# Tuning an antibody Fv against a VOC domain-containing protein

The starting design is an antibody Fv that sits across helices and neighbouring loops of its target, a VOC domain-containing protein.

Starting design: VH: QVQLVQSGAEVKKPGSSVKVSCKASGGLENIVALHWVRQAPGQGLEWIGRIGAFTYKANYNQKFKGRATITADKSTSTAYMELSSLRSEDTAVYYCARRGFSPSHTIDYWGQGTLVTVSS VL: QIQLTQSPSSLSASVGDRVTITCSASSSVSYIYWYQQKPGKAPKAWIYYTSNLESGVPSRFSGSGSGTDYTLTISSLQPEDFATYYCQQHSSTPWTFGGGTKVEIK

Target: MEFASIRIVTDDVDRLARFYELVTGTVAARPAPVFAEIRTAGGGAALAIGSTATVAMLGDRAPRPGSNDSVIIELQVDDVDAEFARLRDALDDVVLEPSTMPWGNRSTLFRDPDGNLVNLFSRPAG

Structure prediction before any mutation:
Amino acid sequence: MEFASIRIVTDDVDRLARFYELVTGTVAARPAPVFAEIRTAGGGAALAIGSTATVAMLGDRAPRPGSNDSVIIELQVDDVDAEFARLRDALDDVVLEPSTMPWGNRSTLFRDPDGNLVNLFSRPAG
Amino acid sequence: QVQLVQSGAEVKKPGSSVKVSCKASGGLENIVALHWVRQAPGQGLEWIGRIGAFTYKANYNQKFKGRATITADKSTSTAYMELSSLRSEDTAVYYCARRGFSPSHTIDYWGQGTLVTVSS
Amino acid sequence: QIQLTQSPSSLSASVGDRVTITCSASSSVSYIYWYQQKPGKAPKAWIYYTSNLESGVPSRFSGSGSGTDYTLTISSLQPEDFATYYCQQHSSTPWTFGGGTKVEIK
């Protein structure tokens, strides 16, 4: 078993993909207009972005854009303060400005254009 | 190559409004945000607000809240700044300025400026 | 709101001189950005993230600092460096600029 991806279901694939391209500094793979995915230089699982068409077969049980309340997308970075300074202009909803958490990590939290919570964090230098 | 071309100079009476336009020749999809900054004659730079290109939401300097309205039209690649209830102290050059996707991640290109003169 | 105080407000120096401009923030900021403005022209981005030169900026320019105290230095002043230099922060809203430092060649 391999952890392949987490998929965000959205009404606007291009907008969300462009946002995450800015956040990660990575070009999204876009094999179809209804689907994009981001893979960072570290490899591993993808952040996938799909339109509602990609879940249409599920009918009224399909996930709905903007309905995520309990998922946090976590991205580890080298310098949280630098990334926040780079990104602040694109962020309409900053939940937590760069702060040192009780467990020692530096973190900043913001919502993407669909309202999904993103945590950029770094561990303390050793 | 992206360029920001602003509307021409305007002369306004106190109490009126002005709407300055800023056309991005490379389109709005090539920017992250568009800022409005003004400079009164012989003075420094003052930030009015910005509009983000992902959601088209605007944020304002509190000093201008209630008087400034920043909008954008994706189909024409044009942003607008409207300032109402003009006073003589609003006489300034008004700049639009972009934050693009460049590695510097700062305001990297400025429009030519629009002189707004408010006189009775 | 974070105020940025630049010092000096103006200076005159000779070609070849080392020039230092300071920018002091009323509270801690993560980074300072510098802009150059020549008379009758729009500002140009000059230094980002405190110390990184924008493309095309001569290597005689440098930036440094942290917390509340930041500097822009010109190691060997040239005639084309005559301009006004502004510092700027966007660590907190509203974005604010320093009052500017006018550099004159004498």

All structures here are predicted, and the outcomes are computed from them rather than measured. H: and L: mark the binder's heavy and light chains; target residues have no prefix. Numbering is sequential along each chain.

H:Ala33, H:His35, H:Arg99 and L:Trp95 surround the target's helical Asp89, while H:Arg50 links its backbone to Asp92 in the adjoining loop. On one side, H:Phe54 rests against Arg18, Phe19, Leu22 and Pro113. On the other, the light chain meets Ala82, Ala85 and Arg86.

## 1. H:p.Arg50Leu + H:p.Arg99Gly

What happens when two arginines become leucine and glycine?

Result: The variant scores below the parent and is dropped. In CDR-H2, H:Arg50 forms a salt bridge with Asp92; in CDR-H3, H:Arg99 hydrogen-bonds to the Arg86 backbone. Neither new side chain can do this, which may explain the loss, but the variant cannot be placed reliably.

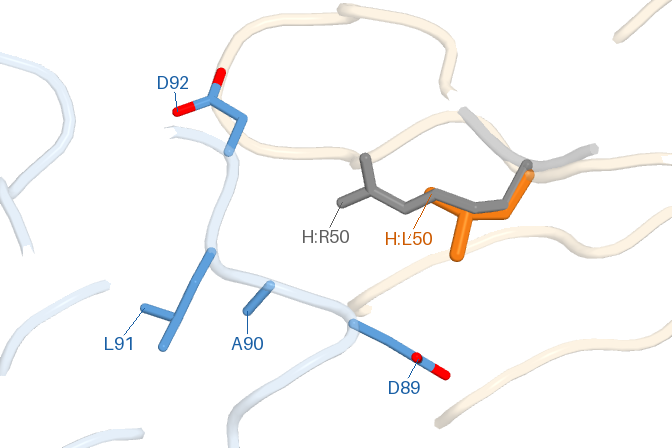
H:p.Arg50Leu near Asp89 and Asp92, with the old side chain gray, the new one orange and target residues blue. Each close-up shows one of several predicted models, with close polar atoms joined by dashes; the text goes by what most predictions agree on, which may be fewer bonds.

## 2. H:p.His105Gly

Does CDR-H3 need this histidine?

Result: Glycine scores above it, and the variant becomes the parent. Histidine lies against Arg86, whereas glycine only grazes Arg86 and Asp89. Removing the ring may ease crowding or let the loop settle differently.

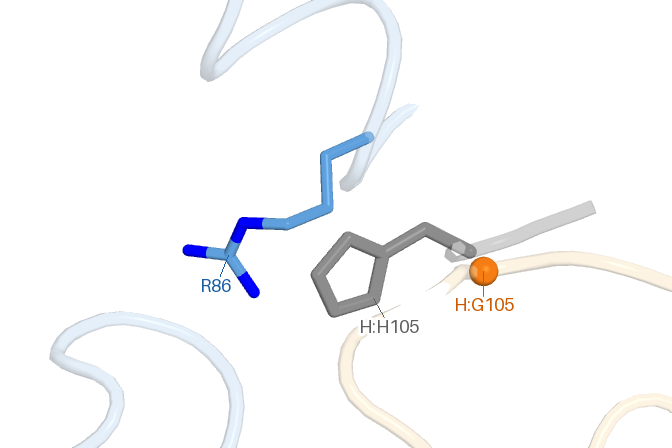
H:p.His105Gly beside Arg86.

## 3. L:p.Thr93Lys

How does lysine fare in CDR-L3?

Result: It scores about level with the parent, which stays. Threonine's hydrogen bond to Arg88 gives way to a glancing contact, suggesting that this bond contributes little.

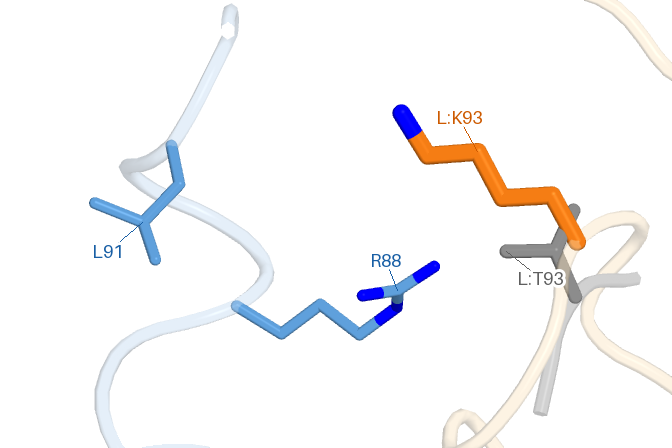
L:p.Thr93Lys with Arg88 and Leu91.

## 4. H:p.Phe54Pro + H:p.Lys57Tyr

What do proline and tyrosine do in CDR-H2?

Result: The pair scores far below the parent and is discarded. In the parent, H:Phe54 covers the patch around Phe19 and makes a backbone hydrogen bond to Arg15, while H:Lys57 bonds to the Asp92 backbone. The variant has no dependable placement. Lost aromatic surface, a constrained backbone or lost positive charge could each contribute.

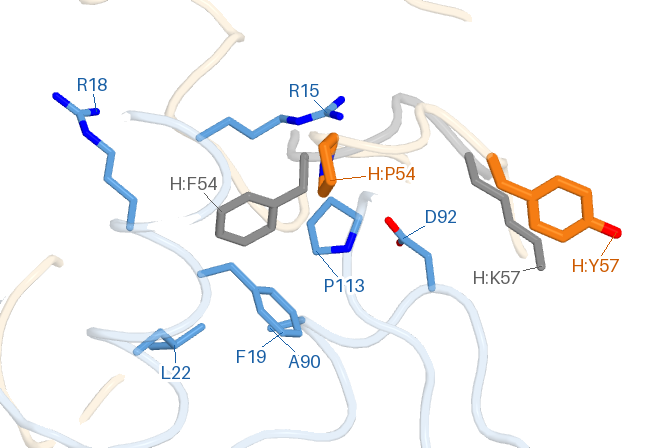
H:p.Phe54Pro + H:p.Lys57Tyr laid onto the parent's pose, near Arg15, Phe19 and Asp92.

## 5. H:p.Phe54Tyr + L:p.Tyr49Arg

What if one ring gains a hydroxyl and another gives way to arginine?

Result: This variant scores below the parent and is not kept. H:Tyr54 retains Phe19 and Pro113 and leans on Arg15, but loses Arg18 and Leu22. In CDR-L2, tyrosine's contact with Arg86 becomes a faint one between like charges. Either change could be responsible.

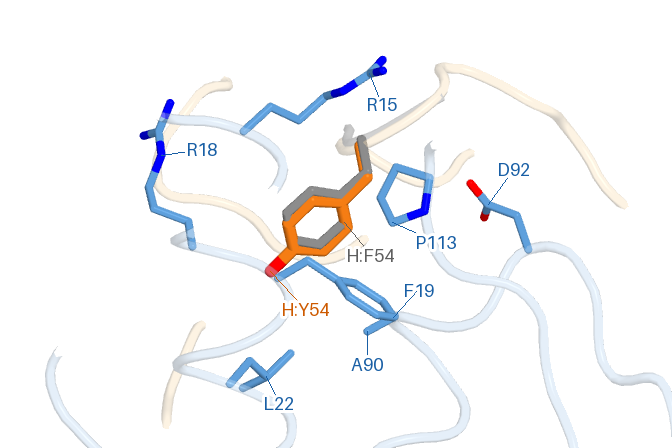
H:p.Phe54Tyr among Arg15, Arg18, Phe19, Leu22 and Pro113.

## 6. H:p.Arg50Lys

Can lysine stand in for this arginine?

Result: The two score about the same, and arginine stays. Lysine preserves both the hydrogen bond to the Asp89 backbone and the salt bridge to Asp92, so either long, positive side chain appears to serve.

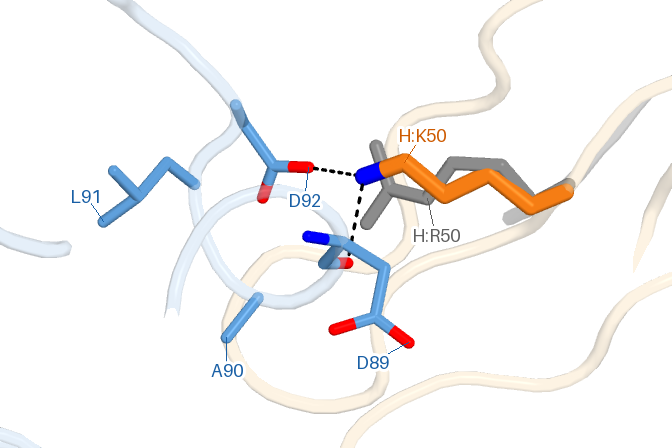
H:p.Arg50Lys beside Asp89 and Asp92.

## 7. H:p.Phe54Leu

How does leucine compare with phenylalanine here?

Result: Leucine scores below it, so the parent stands. The backbone bond to Arg15 survives, and leucine meets Arg15 and Phe19, but contacts with Arg18, Leu22 and Pro113 disappear. Hydrophobicity alone seems insufficient; a broad ring probably spans this patch better.

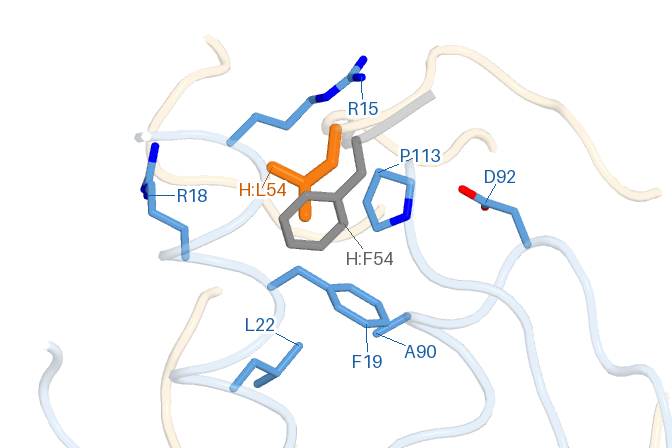
H:p.Phe54Leu with Arg15, Arg18, Phe19, Leu22 and Pro113.

## 8. L:p.Thr93Trp

How does tryptophan fare in CDR-L3?

Result: Scoring far above the parent, this variant replaces it. Tryptophan trades threonine's hydrogen bond to Arg88 for close contact with both Arg88 and Asp89. Flat rings often pair well with arginine, and lysine made no difference here, so the gain plausibly comes from aromatic surface rather than length. Elsewhere, H:Thr55 exchanges packing against Asp92 for a backbone hydrogen bond.

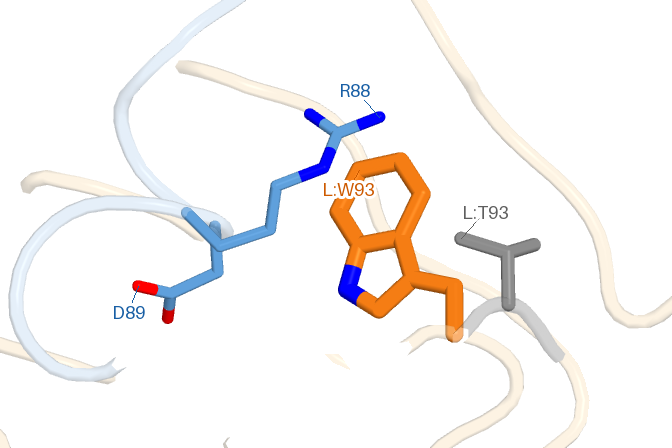
L:p.Thr93Trp beside Arg88 and Asp89.

## 9. H:p.Ala53Phe + H:p.Ile107Leu

What follows from hydrophobic substitutions in CDR-H2 and CDR-H3?

Result: Together they score above the parent, and both are carried forward. Neither position touches the target consistently, before or after, so direct contacts do not explain the gain. The loops may shift: H:Ala33 loses contact with Asp89, and a close approach of like charges between H:Arg99 and Arg86 disappears.

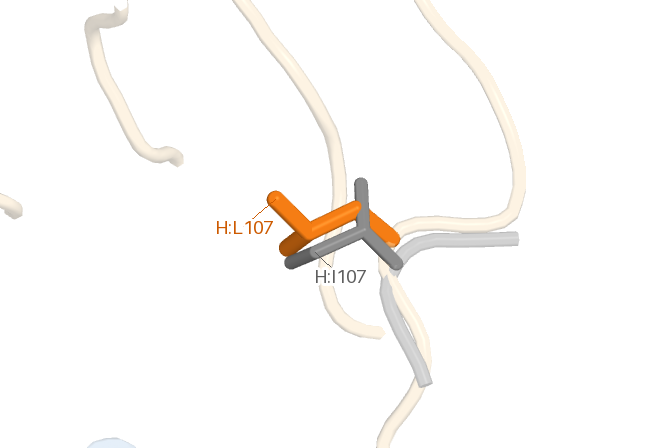
H:p.Ile107Leu, with no target residue close enough to draw.

## 10. H:p.Thr55Arg + H:p.Phe101Gln

What do arginine and glutamine bring to these heavy-chain loops?

Result: The variant scores below the parent and is set aside. H:Arg55 gains a salt bridge to Asp93 but lacks threonine's side-chain hydrogen bond to Asp92. H:Gln101 keeps contact with Arg18 and bonds to its backbone. Meanwhile, H:Asn30 loses its bond to Arg18, and L:His90 its bond to Ala85. The new interactions apparently do not repay these losses.

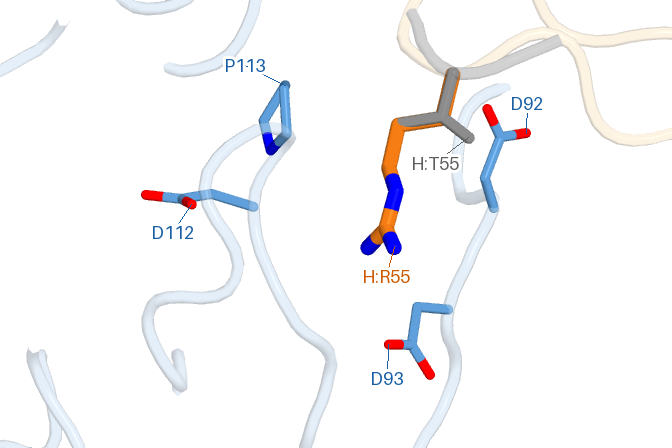
H:p.Thr55Arg near Asp92, Asp93 and Pro113.

## 11. H:p.Tyr56Glu + H:p.Arg99Gly

What is the effect of glutamate in CDR-H2 with glycine in CDR-H3?

Result: The combination scores far below the parent, which is retained. Glycine gives up arginine's salt bridge to Asp89 and its bond to the Arg86 backbone. H:Tyr56 only brushes Asp92, and glutamate finds no lasting contact. Losing arginine is a likely cause, though extra negative charge near an acidic loop may also matter.

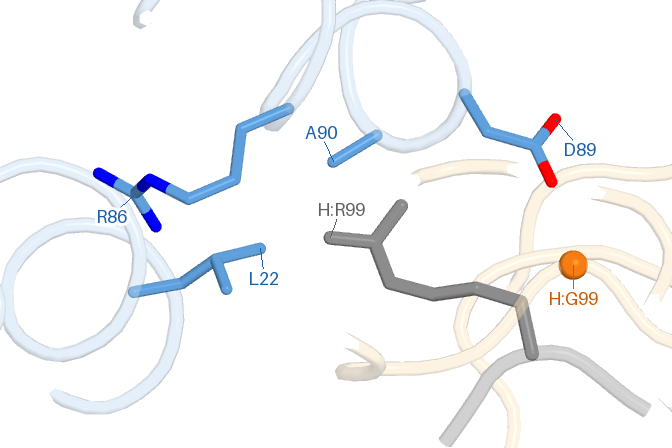
H:p.Arg99Gly with Arg86 and Asp89.

## 12. L:p.Tyr31Phe

Does this CDR-L1 hydroxyl matter?

Result: The variant scores on a par with the parent, and tyrosine remains. Both rings rest on Ala82 and Ala85, whose methyl side chains presumably have little use for a hydroxyl.

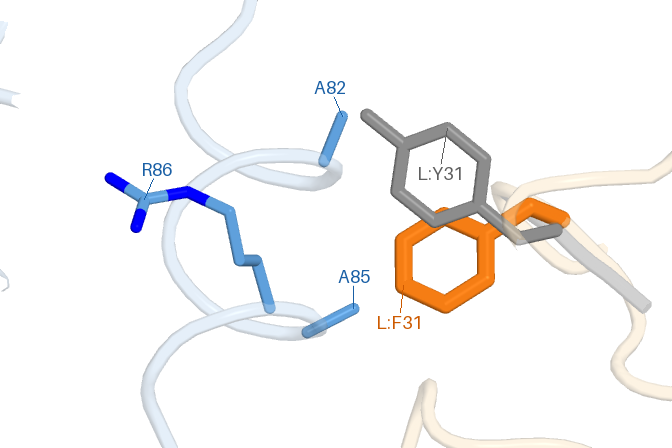
L:p.Tyr31Phe beside Ala82, Ala85 and Arg86.

## 13. H:p.Phe101Tyr

Does adding a hydroxyl in CDR-H3 matter?

Result: Tyrosine scores roughly even with phenylalanine, leaving the parent unchanged. Either ring lies against Arg18, and the hydroxyl finds no evident partner.

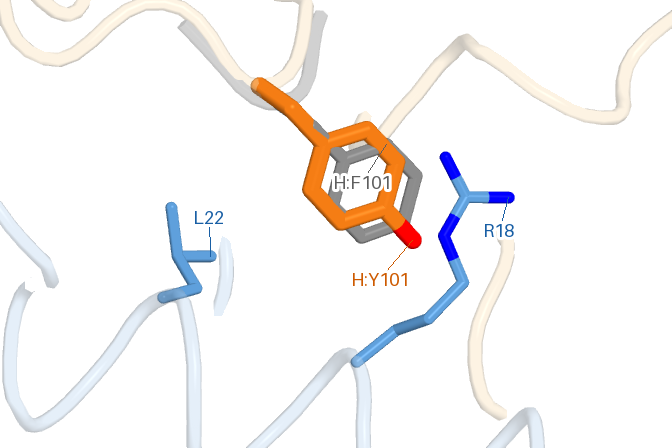
H:p.Phe101Tyr near Arg18 and Leu22.

## 14. H:p.Arg50Lys + H:p.Arg99Tyr

What happens when two arginines become lysine and tyrosine?

Result: This pair scores far below the parent and is dropped. Its pose is too uncertain to assign contacts. Because H:p.Arg50Lys alone is neutral in an earlier parent, suspicion falls on H:Tyr99, which cannot reproduce arginine's salt bridge to Asp89.

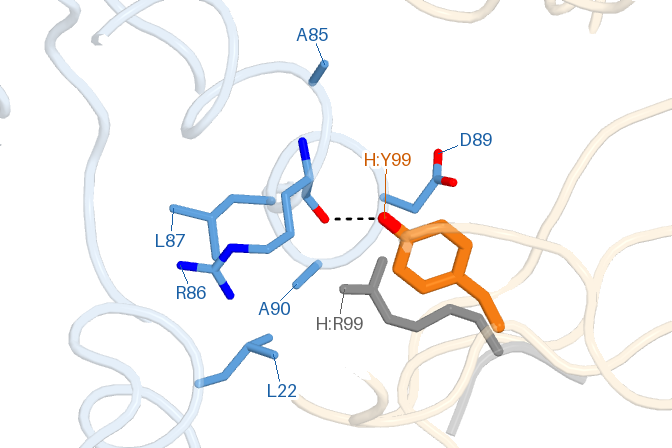
H:p.Arg99Tyr with Arg86, Asp89 and Ala90.

## The final design

The best design is variant 9, which scores far above the start and has a confidently predicted interface. It carries H:p.Ala53Phe + H:p.His105Gly + H:p.Ile107Leu + L:p.Thr93Trp.

Final design: VH: QVQLVQSGAEVKKPGSSVKVSCKASGGLENIVALHWVRQAPGQGLEWIGRIGFFTYKANYNQKFKGRATITADKSTSTAYMELSSLRSEDTAVYYCARRGFSPSGTLDYWGQGTLVTVSS VL: QIQLTQSPSSLSASVGDRVTITCSASSSVSYIYWYQQKPGKAPKAWIYYTSNLESGVPSRFSGSGSGTDYTLTISSLQPEDFATYYCQQHSSWPWTFGGGTKVEIK

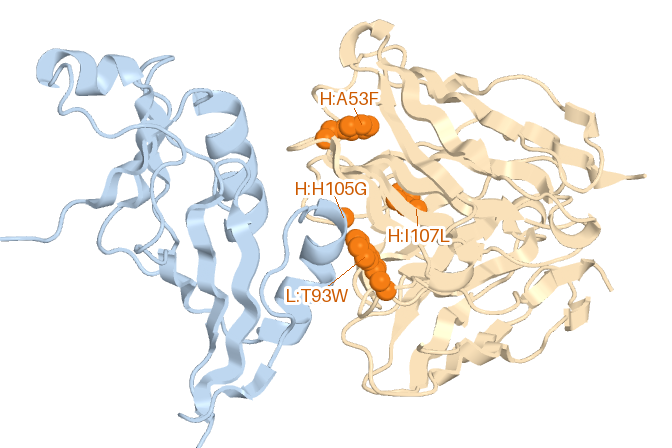
The final complex, with the target pale blue, the binder pale orange and side chains that differ from the start as orange spheres.

## What this target wants

The predictions favor positive charge facing Asp89 and Asp92: arginine or lysine at H:50, and arginine at H:99, although the latter is only tested in paired substitutions. H:His35, H:Thr55 and H:Lys57 add hydrogen bonds around these acids.

Around that polar centre, they favor aromatic surface: phenylalanine at H:54 against Phe19 and Pro113, and tryptophan at L:93 against Arg88 and Asp89. Phenylalanine and tyrosine serve about equally at L:31 and H:101, while glycine is preferred to histidine at H:105.

For predicted binding, avoid replacing the H:Phe54 ring with a smaller side chain, stripping positive charge from the centre, or adding polar contacts at the expense of existing hydrogen bonds.